# Minibinder edits against a YdhG-like protein

The target is a YdhG-like domain-containing protein from Micrococcaceae, and the sequence used may represent a single domain.

Target sequence: MDQGLVLLEEIRALPTPLEESIKWRNPYFDYNGAVVKWYVAKAWLNVYFYKGYLLEDSEGLFEQTDDLRIRTVKITQARPLDRVSFAALLDAAVQLNTPGG

Starting binder, a 73-residue minibinder: SNVSRRELTDIFEQVRAALLRLQRKFPDDLDFSALKLQYKDLHQGFEAGNISYDDTFEEIIMIVLQVRDFQNQ

Predicted complex (target, then binder):
């Protein structure tokens, strides 16, 4: 299955619908501010978590980085999306932007 | 916290230089061409005042991360 379609299914399956848009030639997904952005290349798909530094990455999905805030999940043919672990990260990221949360 | 216009201008100049060096490695690569277009659109929006400095900083940092992907190929 196309990994971009699998990723989109996970995003649209959230209890909280995200606002989808195309900005700067890339897909953005927002809820009370930025949640995630994609970068789509031929051989990889990166999902950037704007507040990734605040998330617990128990299953080791985030790429290593020296960036203080942004965390990246990289999806390739050799490393397809871990749907269960990703859904948990995505829900936590949405909750960071949820009022009262 | 907040980023200045000078800081952003410096980052744009550094990214432009990196993209020019990478052009030699990826002259016909469609993904690299798309990255250059993303840079151009963001830079033009910044120059025109169409995007806040803080939003510009977030987006240029993401371009930096994408440039690193090409540098490591």

The site spans several strands and adjoining loops of the target, mixing aromatic residues such as Trp24, Tyr39 and Tyr48 with charged ones such as Arg25, Lys37 and Lys74. The binder meets it mainly with its second and third helices. All structures and binding outcomes here are computed, and none is measured. Each step edits the incumbent, the best design so far, and is compared with it.

## The target's Trp24–Arg25 loop and its neighbors

Step 1 changes binder leucine 37 to threonine, and the predicted outcome is a loss. Leu37, in helix 2, rests against target Arg25, whereas the variant has no reliable placement on the target. A short, polar threonine may cover the arginine's hydrocarbon stem less well.

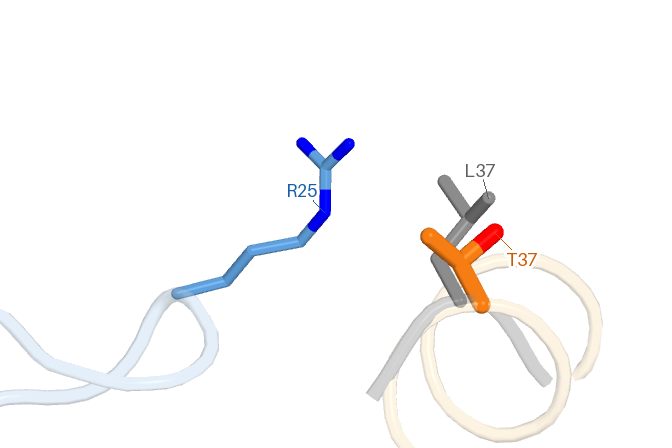
Binder leucine 37 to threonine beside target Arg25, with the old side chain gray, the new one orange and target residues blue. Only one of the repeated predictions is pictured each time, with dashes for its possible hydrogen bonds; the text goes by what most predictions agree on, which may be fewer bonds.

Step 2 changes binder glutamine 38 to leucine, leucine 42 to aspartate and glutamate 59 to lysine. The interface is expected to weaken. All three original residues touch target Trp24. Gln38 also hydrogen-bonds to target Asn26, and Glu59, in helix 3, forms a salt bridge with target Lys37. The variant cannot be placed with confidence, and no single edit can be blamed.

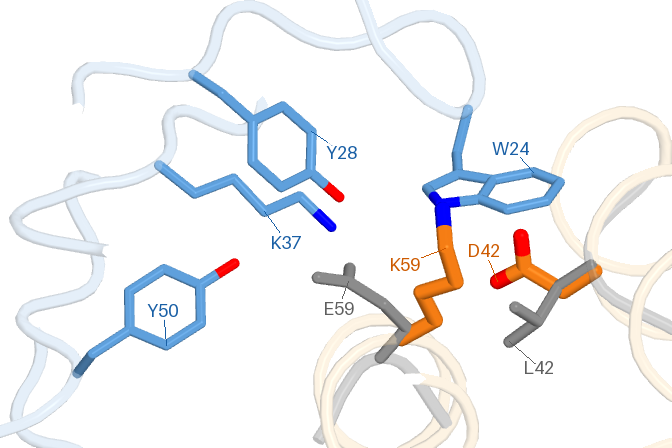
Binder glutamate 59 to lysine and leucine 42 to aspartate, laid onto the earlier pose, with target Trp24, Tyr28, Lys37 and Tyr50.

Step 3 changes binder glutamine 38 to arginine, leucine 42 to valine and arginine 68 to glutamine. Predicted association is disfavored relative to the incumbent. Binder Arg68 has no persistent contact in the starting design, but the other two positions border target Trp24. Added positive charge and a shorter hydrophobic side chain could each be unwelcome there, though the variant's position is too uncertain to tell.

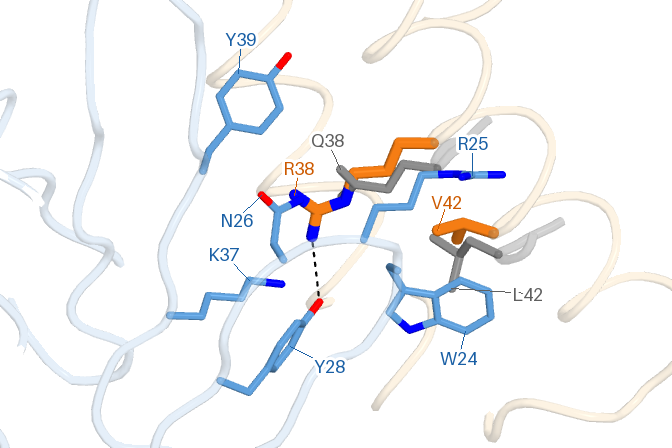
Binder glutamine 38 to arginine and leucine 42 to valine, with target Trp24, Arg25, Asn26 and Lys37.

Step 4 changes binder glutamate 59 to arginine, for a computed loss. Besides pairing with target Lys37, Glu59 accepts hydrogen bonds from target Tyr28 and Tyr50. No dependable binding mode emerges for the variant. As with the lysine in step 2, a positive charge probably suits this setting poorly.

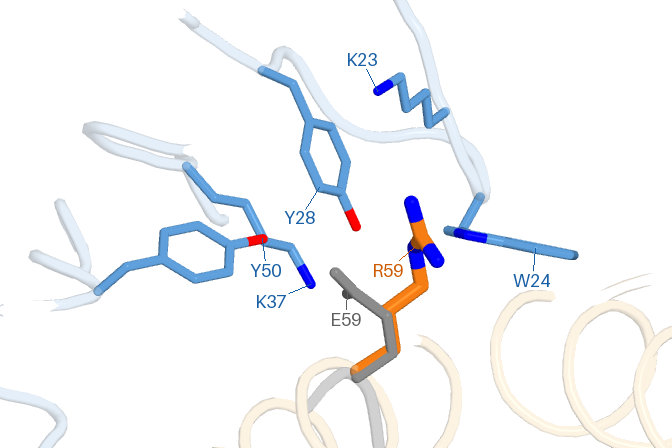
Binder glutamate 59 to arginine, laid onto the earlier pose, with target Trp24, Tyr28, Lys37 and Tyr50.

Under step 5, binder aspartate 41 to arginine, the modelled interface becomes weaker. Asp41, in helix 2, lies against target Trp24 and forms a salt bridge with target Arg25. The variant's placement is unresolved, but reversing the charge plausibly turns attraction into repulsion.

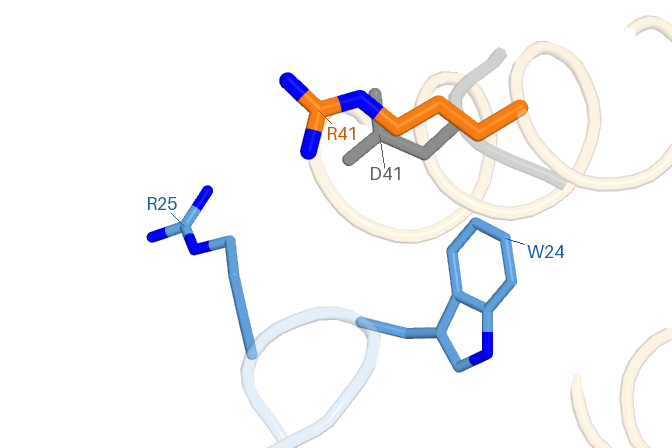
Binder aspartate 41 to arginine, with target Trp24 and Arg25.

Step 6 changes binder leucine 37 to tyrosine, aspartate 41 to histidine and isoleucine 51 to glutamate. The prediction favors the incumbent over this variant. The edits remove the acidic partner of target Arg25, put a ring beside it, and charge a binder loop position that touches target Trp24. Without a trustworthy complex, their effects cannot be separated.

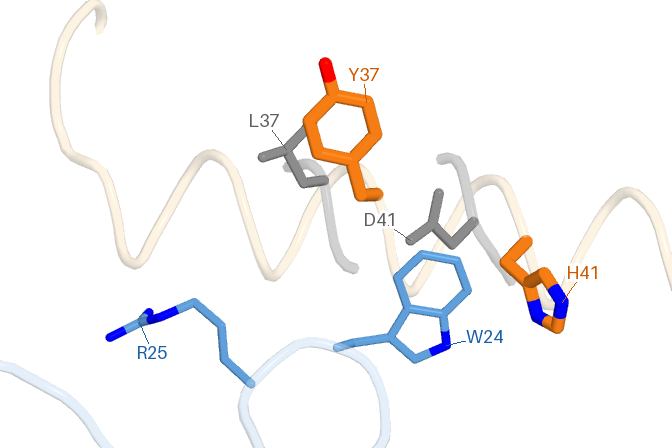
Binder aspartate 41 to histidine and leucine 37 to tyrosine, with target Trp24 and Arg25.

## The target's tyrosines and flanking loops

Step 7 changes binder leucine 35 to valine, and the computed result is a wash. Leu35, in helix 2, only grazes target Tyr39, while valine sits against it. The added contact brings no evident benefit, and leucine stays.

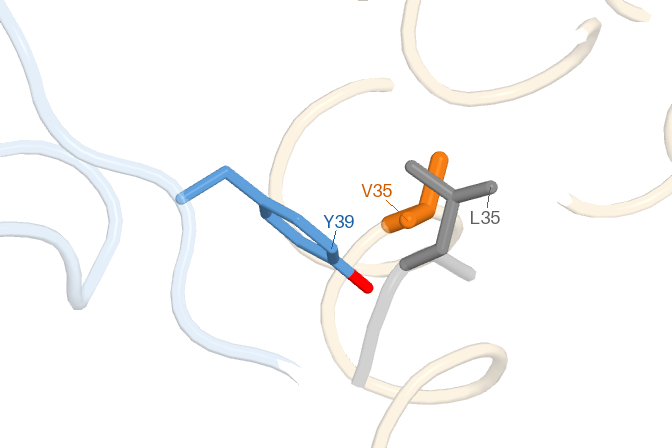
Binder leucine 35 to valine, with target Tyr39.

Under step 8, binder leucine 37 to phenylalanine, the interface is predicted to weaken. The variant finds no convincing position on the target. Phenylalanine is hydrophobic too, so the space beside target Arg25 may select for shape as well.

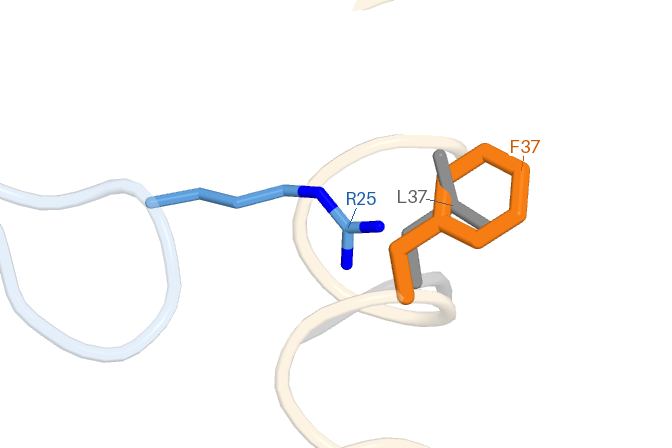
Binder leucine 37 to phenylalanine, with target Arg25.

With step 9, binder glutamine 66 to threonine, predicted association is strongly favored over the incumbent. Gln66, in helix 3, lies against target Tyr39 and Tyr48. Threonine keeps the Tyr39 contact and hydrogen-bonds to Tyr48, while binder Leu35 now settles against Tyr39. The compact side chain may let the helices seat more snugly while supplying a well-placed hydroxyl. This variant becomes the incumbent.

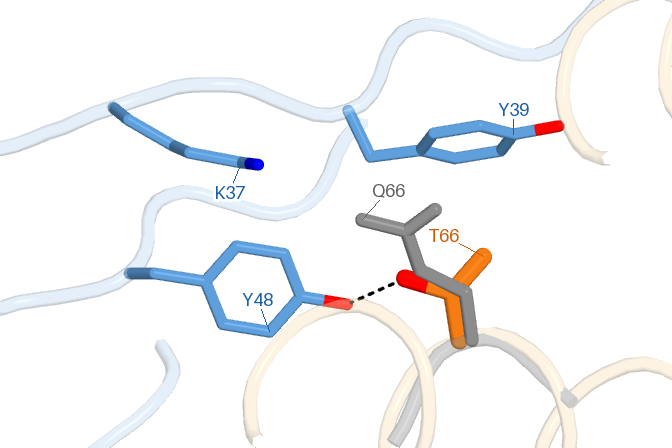
Binder glutamine 66 to threonine, with target Lys37, Tyr39 and Tyr48.

Step 10 changes binder glutamate 58 to leucine, and the modelled outcome is a wash. Either side chain leans from helix 3 onto target Tyr50, so the contact is simply preserved. The incumbent keeps its glutamate.

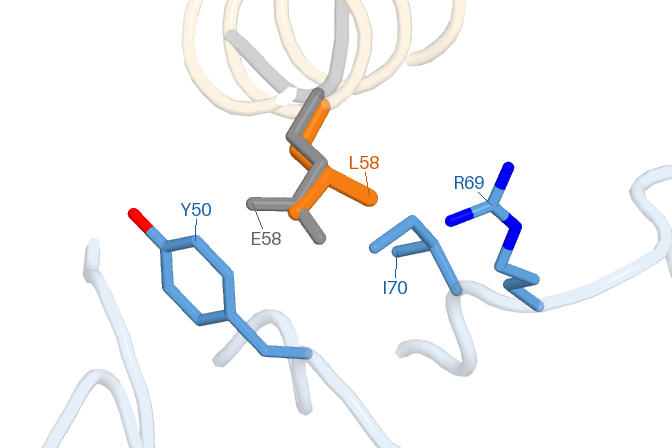
Binder glutamate 58 to leucine, with target Tyr50, Arg69 and Ile70.

Under step 11, binder arginine 68 to tyrosine, the predicted interface becomes much weaker. In the incumbent, Arg68 now reaches from helix 3 to form a salt bridge with target Asp66, whereas tyrosine finds no lasting partner. The binder shifts: its Gln38 trades target Trp24 for Tyr39, its Asp69 no longer rests on target Trp44, and its Phe70 leaves target Tyr39. The salt bridge may therefore help hold the whole binder in place.

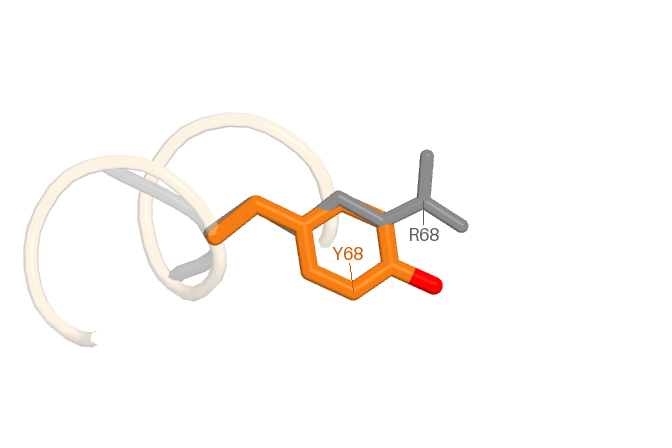
Binder arginine 68 to tyrosine, with the old binder laid onto the new pose and no target residue near enough to draw.

With step 12, binder methionine 62 to leucine, computed association is strongly disfavored. Both side chains, in helix 3, nestle among target Lys37, Tyr48, Tyr50 and Ile70. Elsewhere, binder Leu35 gains a backbone hydrogen bond to target Tyr39, but binder Glu59 loses its salt bridge with target Lys37. These changes only partly explain so large an effect; flexible, unbranched methionine may fit the pocket better.

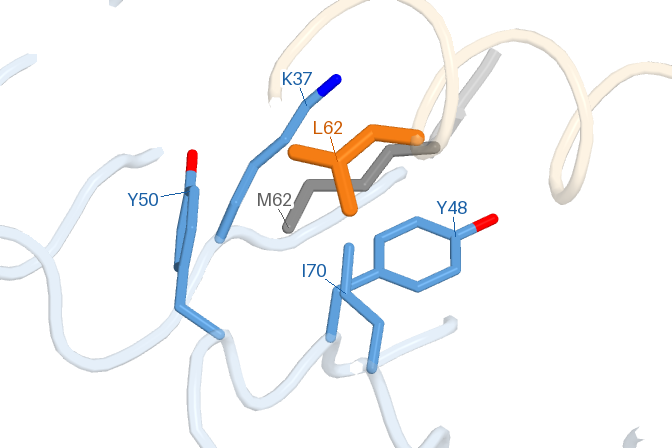
Binder methionine 62 to leucine, with target Lys37, Tyr48, Tyr50 and Ile70.

Step 13 changes binder aspartate 31 to glutamate, leucine 65 to methionine and threonine 66 to aspartate, giving a predicted loss. The binder docks differently. Its Asp31, in helix 2, hydrogen-bonds to target Tyr39 and Lys42, but Glu31 engages target Tyr28, Lys37 and Tyr50 instead. Binder position 65 loses target Tyr48 and Ile70, and position 66 moves to target Trp24. Which edit drives the rearrangement is unknown.

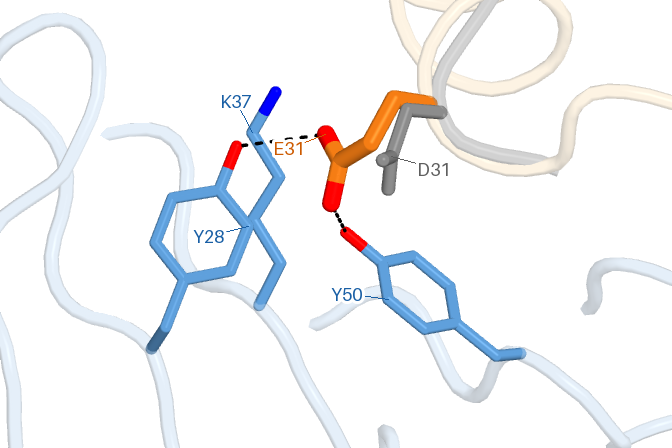
Binder aspartate 31 to glutamate, with the old binder laid onto the new pose, near target Tyr28, Lys37 and Tyr50.

## Around target Lys37, Arg25 and Tyr50

Step 14 changes binder glutamine 38 to glutamate, lysine 40 to alanine and leucine 65 to histidine. The interface is expected to strengthen. Glu38 retains the contacts with target Trp24 and Asn26 and adds a salt bridge with target Lys37. Binder His65 stays against target Tyr48 and touches target Asp67 in place of Ile70, while binder position 40 remains unengaged. The salt bridge is a plausible contributor, but no edit is isolated. All three pass into the new incumbent.

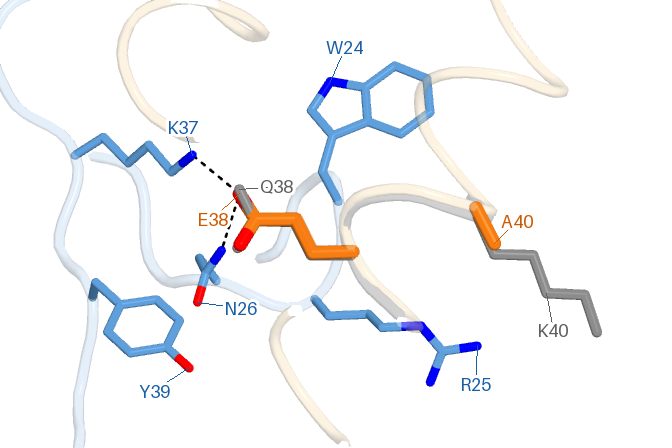
Binder glutamine 38 to glutamate and lysine 40 to alanine, with target Trp24, Asn26 and Lys37.

With step 15, binder glutamate 38 to aspartate, the prediction heavily favors the incumbent. Aspartate keeps the hydrogen bond to target Asn26 but gives up target Trp24 and Lys37, pairing with target Arg25 instead. Binder Leu35 and Phe70 lose target Tyr39, and binder Asp41 no longer lies along Arg25. Since the charge is unchanged, reach appears to matter.

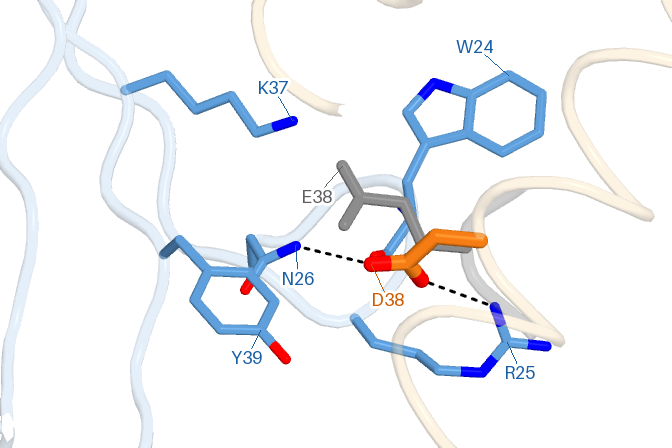
Binder glutamate 38 to aspartate, with target Trp24, Arg25, Asn26 and Lys37.

Step 16 changes binder leucine 37 to valine, and the computed outcome is a loss. Valine still touches target Arg25, but binder Asp41 loses its close packing with that residue. Leucine's length and shape may help hold the arginine in position, consistent with the threonine and phenylalanine results.

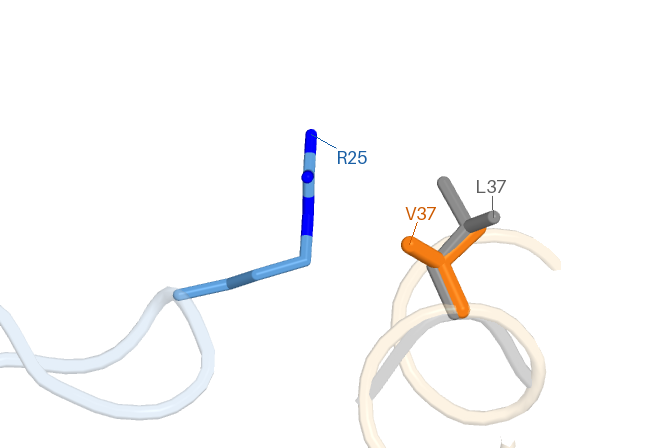
Binder leucine 37 to valine, with target Arg25.

Step 17 changes binder aspartate 31 to glutamate, leucine 37 to methionine and histidine 65 to phenylalanine. The modelled interface becomes much weaker. The binder adopts another orientation, with its Glu31 paired with target Lys23, its Met37 against target Tyr48, Asp67 and Ile70, and its Phe65 on target Trp24. Both rearranged variants carrying Glu31 also carry other edits, so its role is only suspected.

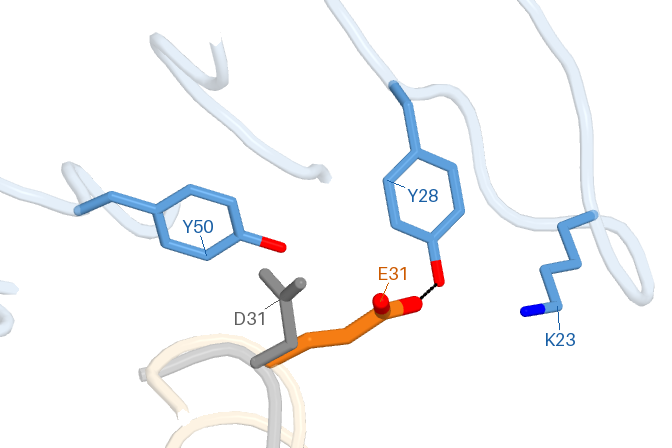
Binder aspartate 31 to glutamate, with the old binder laid onto the new pose, near target Lys23, Tyr28 and Tyr50.

Step 18 revisits binder glutamate 58 to leucine, and predicted association is favored over the incumbent. Both residues again touch target Tyr50. A nonpolar side chain may suit the ring, but the contacts do not explain why an edit that is neutral in step 10 helps once the step 14 edits are present. Leu58 is carried forward.

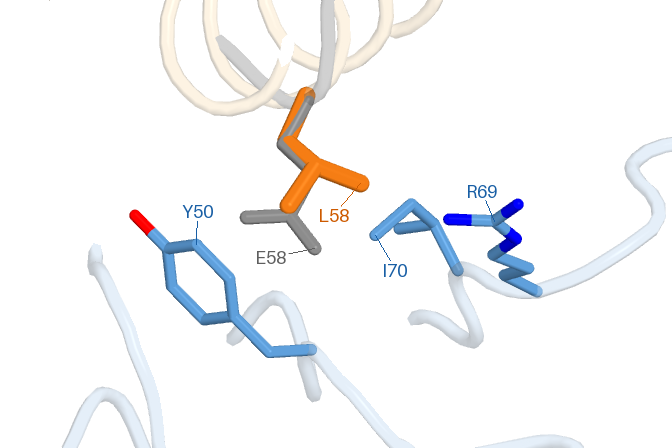
Binder glutamate 58 to leucine, with target Tyr50, Arg69 and Ile70.

## The complete interface

The step 18 design is the best overall, with a confidently modelled interface and predicted binding far better than at the start. It carries Glu38, Ala40, Leu58, His65 and Thr66.

Final binder: SNVSRRELTDIFEQVRAALLRLQRKFPDDLDFSALKLEYADLHQGFEAGNISYDDTFLEIIMIVHTVRDFQNQ

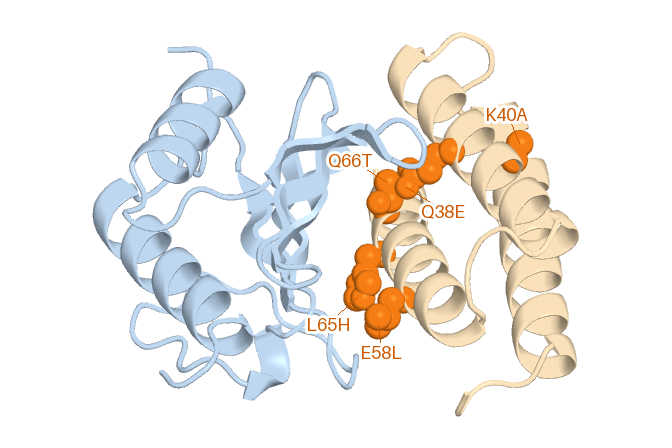
The final complex, with the target pale blue, the binder pale orange and side chains that differ from the start as orange spheres.

The predictions favor acidic binder residues opposite the target's basic ones: Glu38 and Glu59 at Lys37, and Asp41 at Arg25. Binder Arg68 supplies the reverse pairing with target Asp66. Binder Asp69, which meets target Lys74, Asn46 and Trp44, also belongs to the interface but is never edited.

Elsewhere, the predictions favor a close fit of shape. Binder position 66 does best with a small, hydroxyl-bearing threonine by target Tyr39 and Tyr48, position 62 with methionine in the neighboring pocket, and position 37 with leucine against target Arg25. Leucine at binder position 58 helps only in the later background. Binder Asp31, Leu42, Ile51 and His65 are reasonable to retain, although none is tested alone.

The predictions argue against positive charge at binder positions 41 and 59, an aromatic replacement for Arg68, and smaller or aromatic residues at position 37. Even conservative edits call for caution, since methionine 62 to leucine and glutamate 38 to aspartate both bring large computed losses.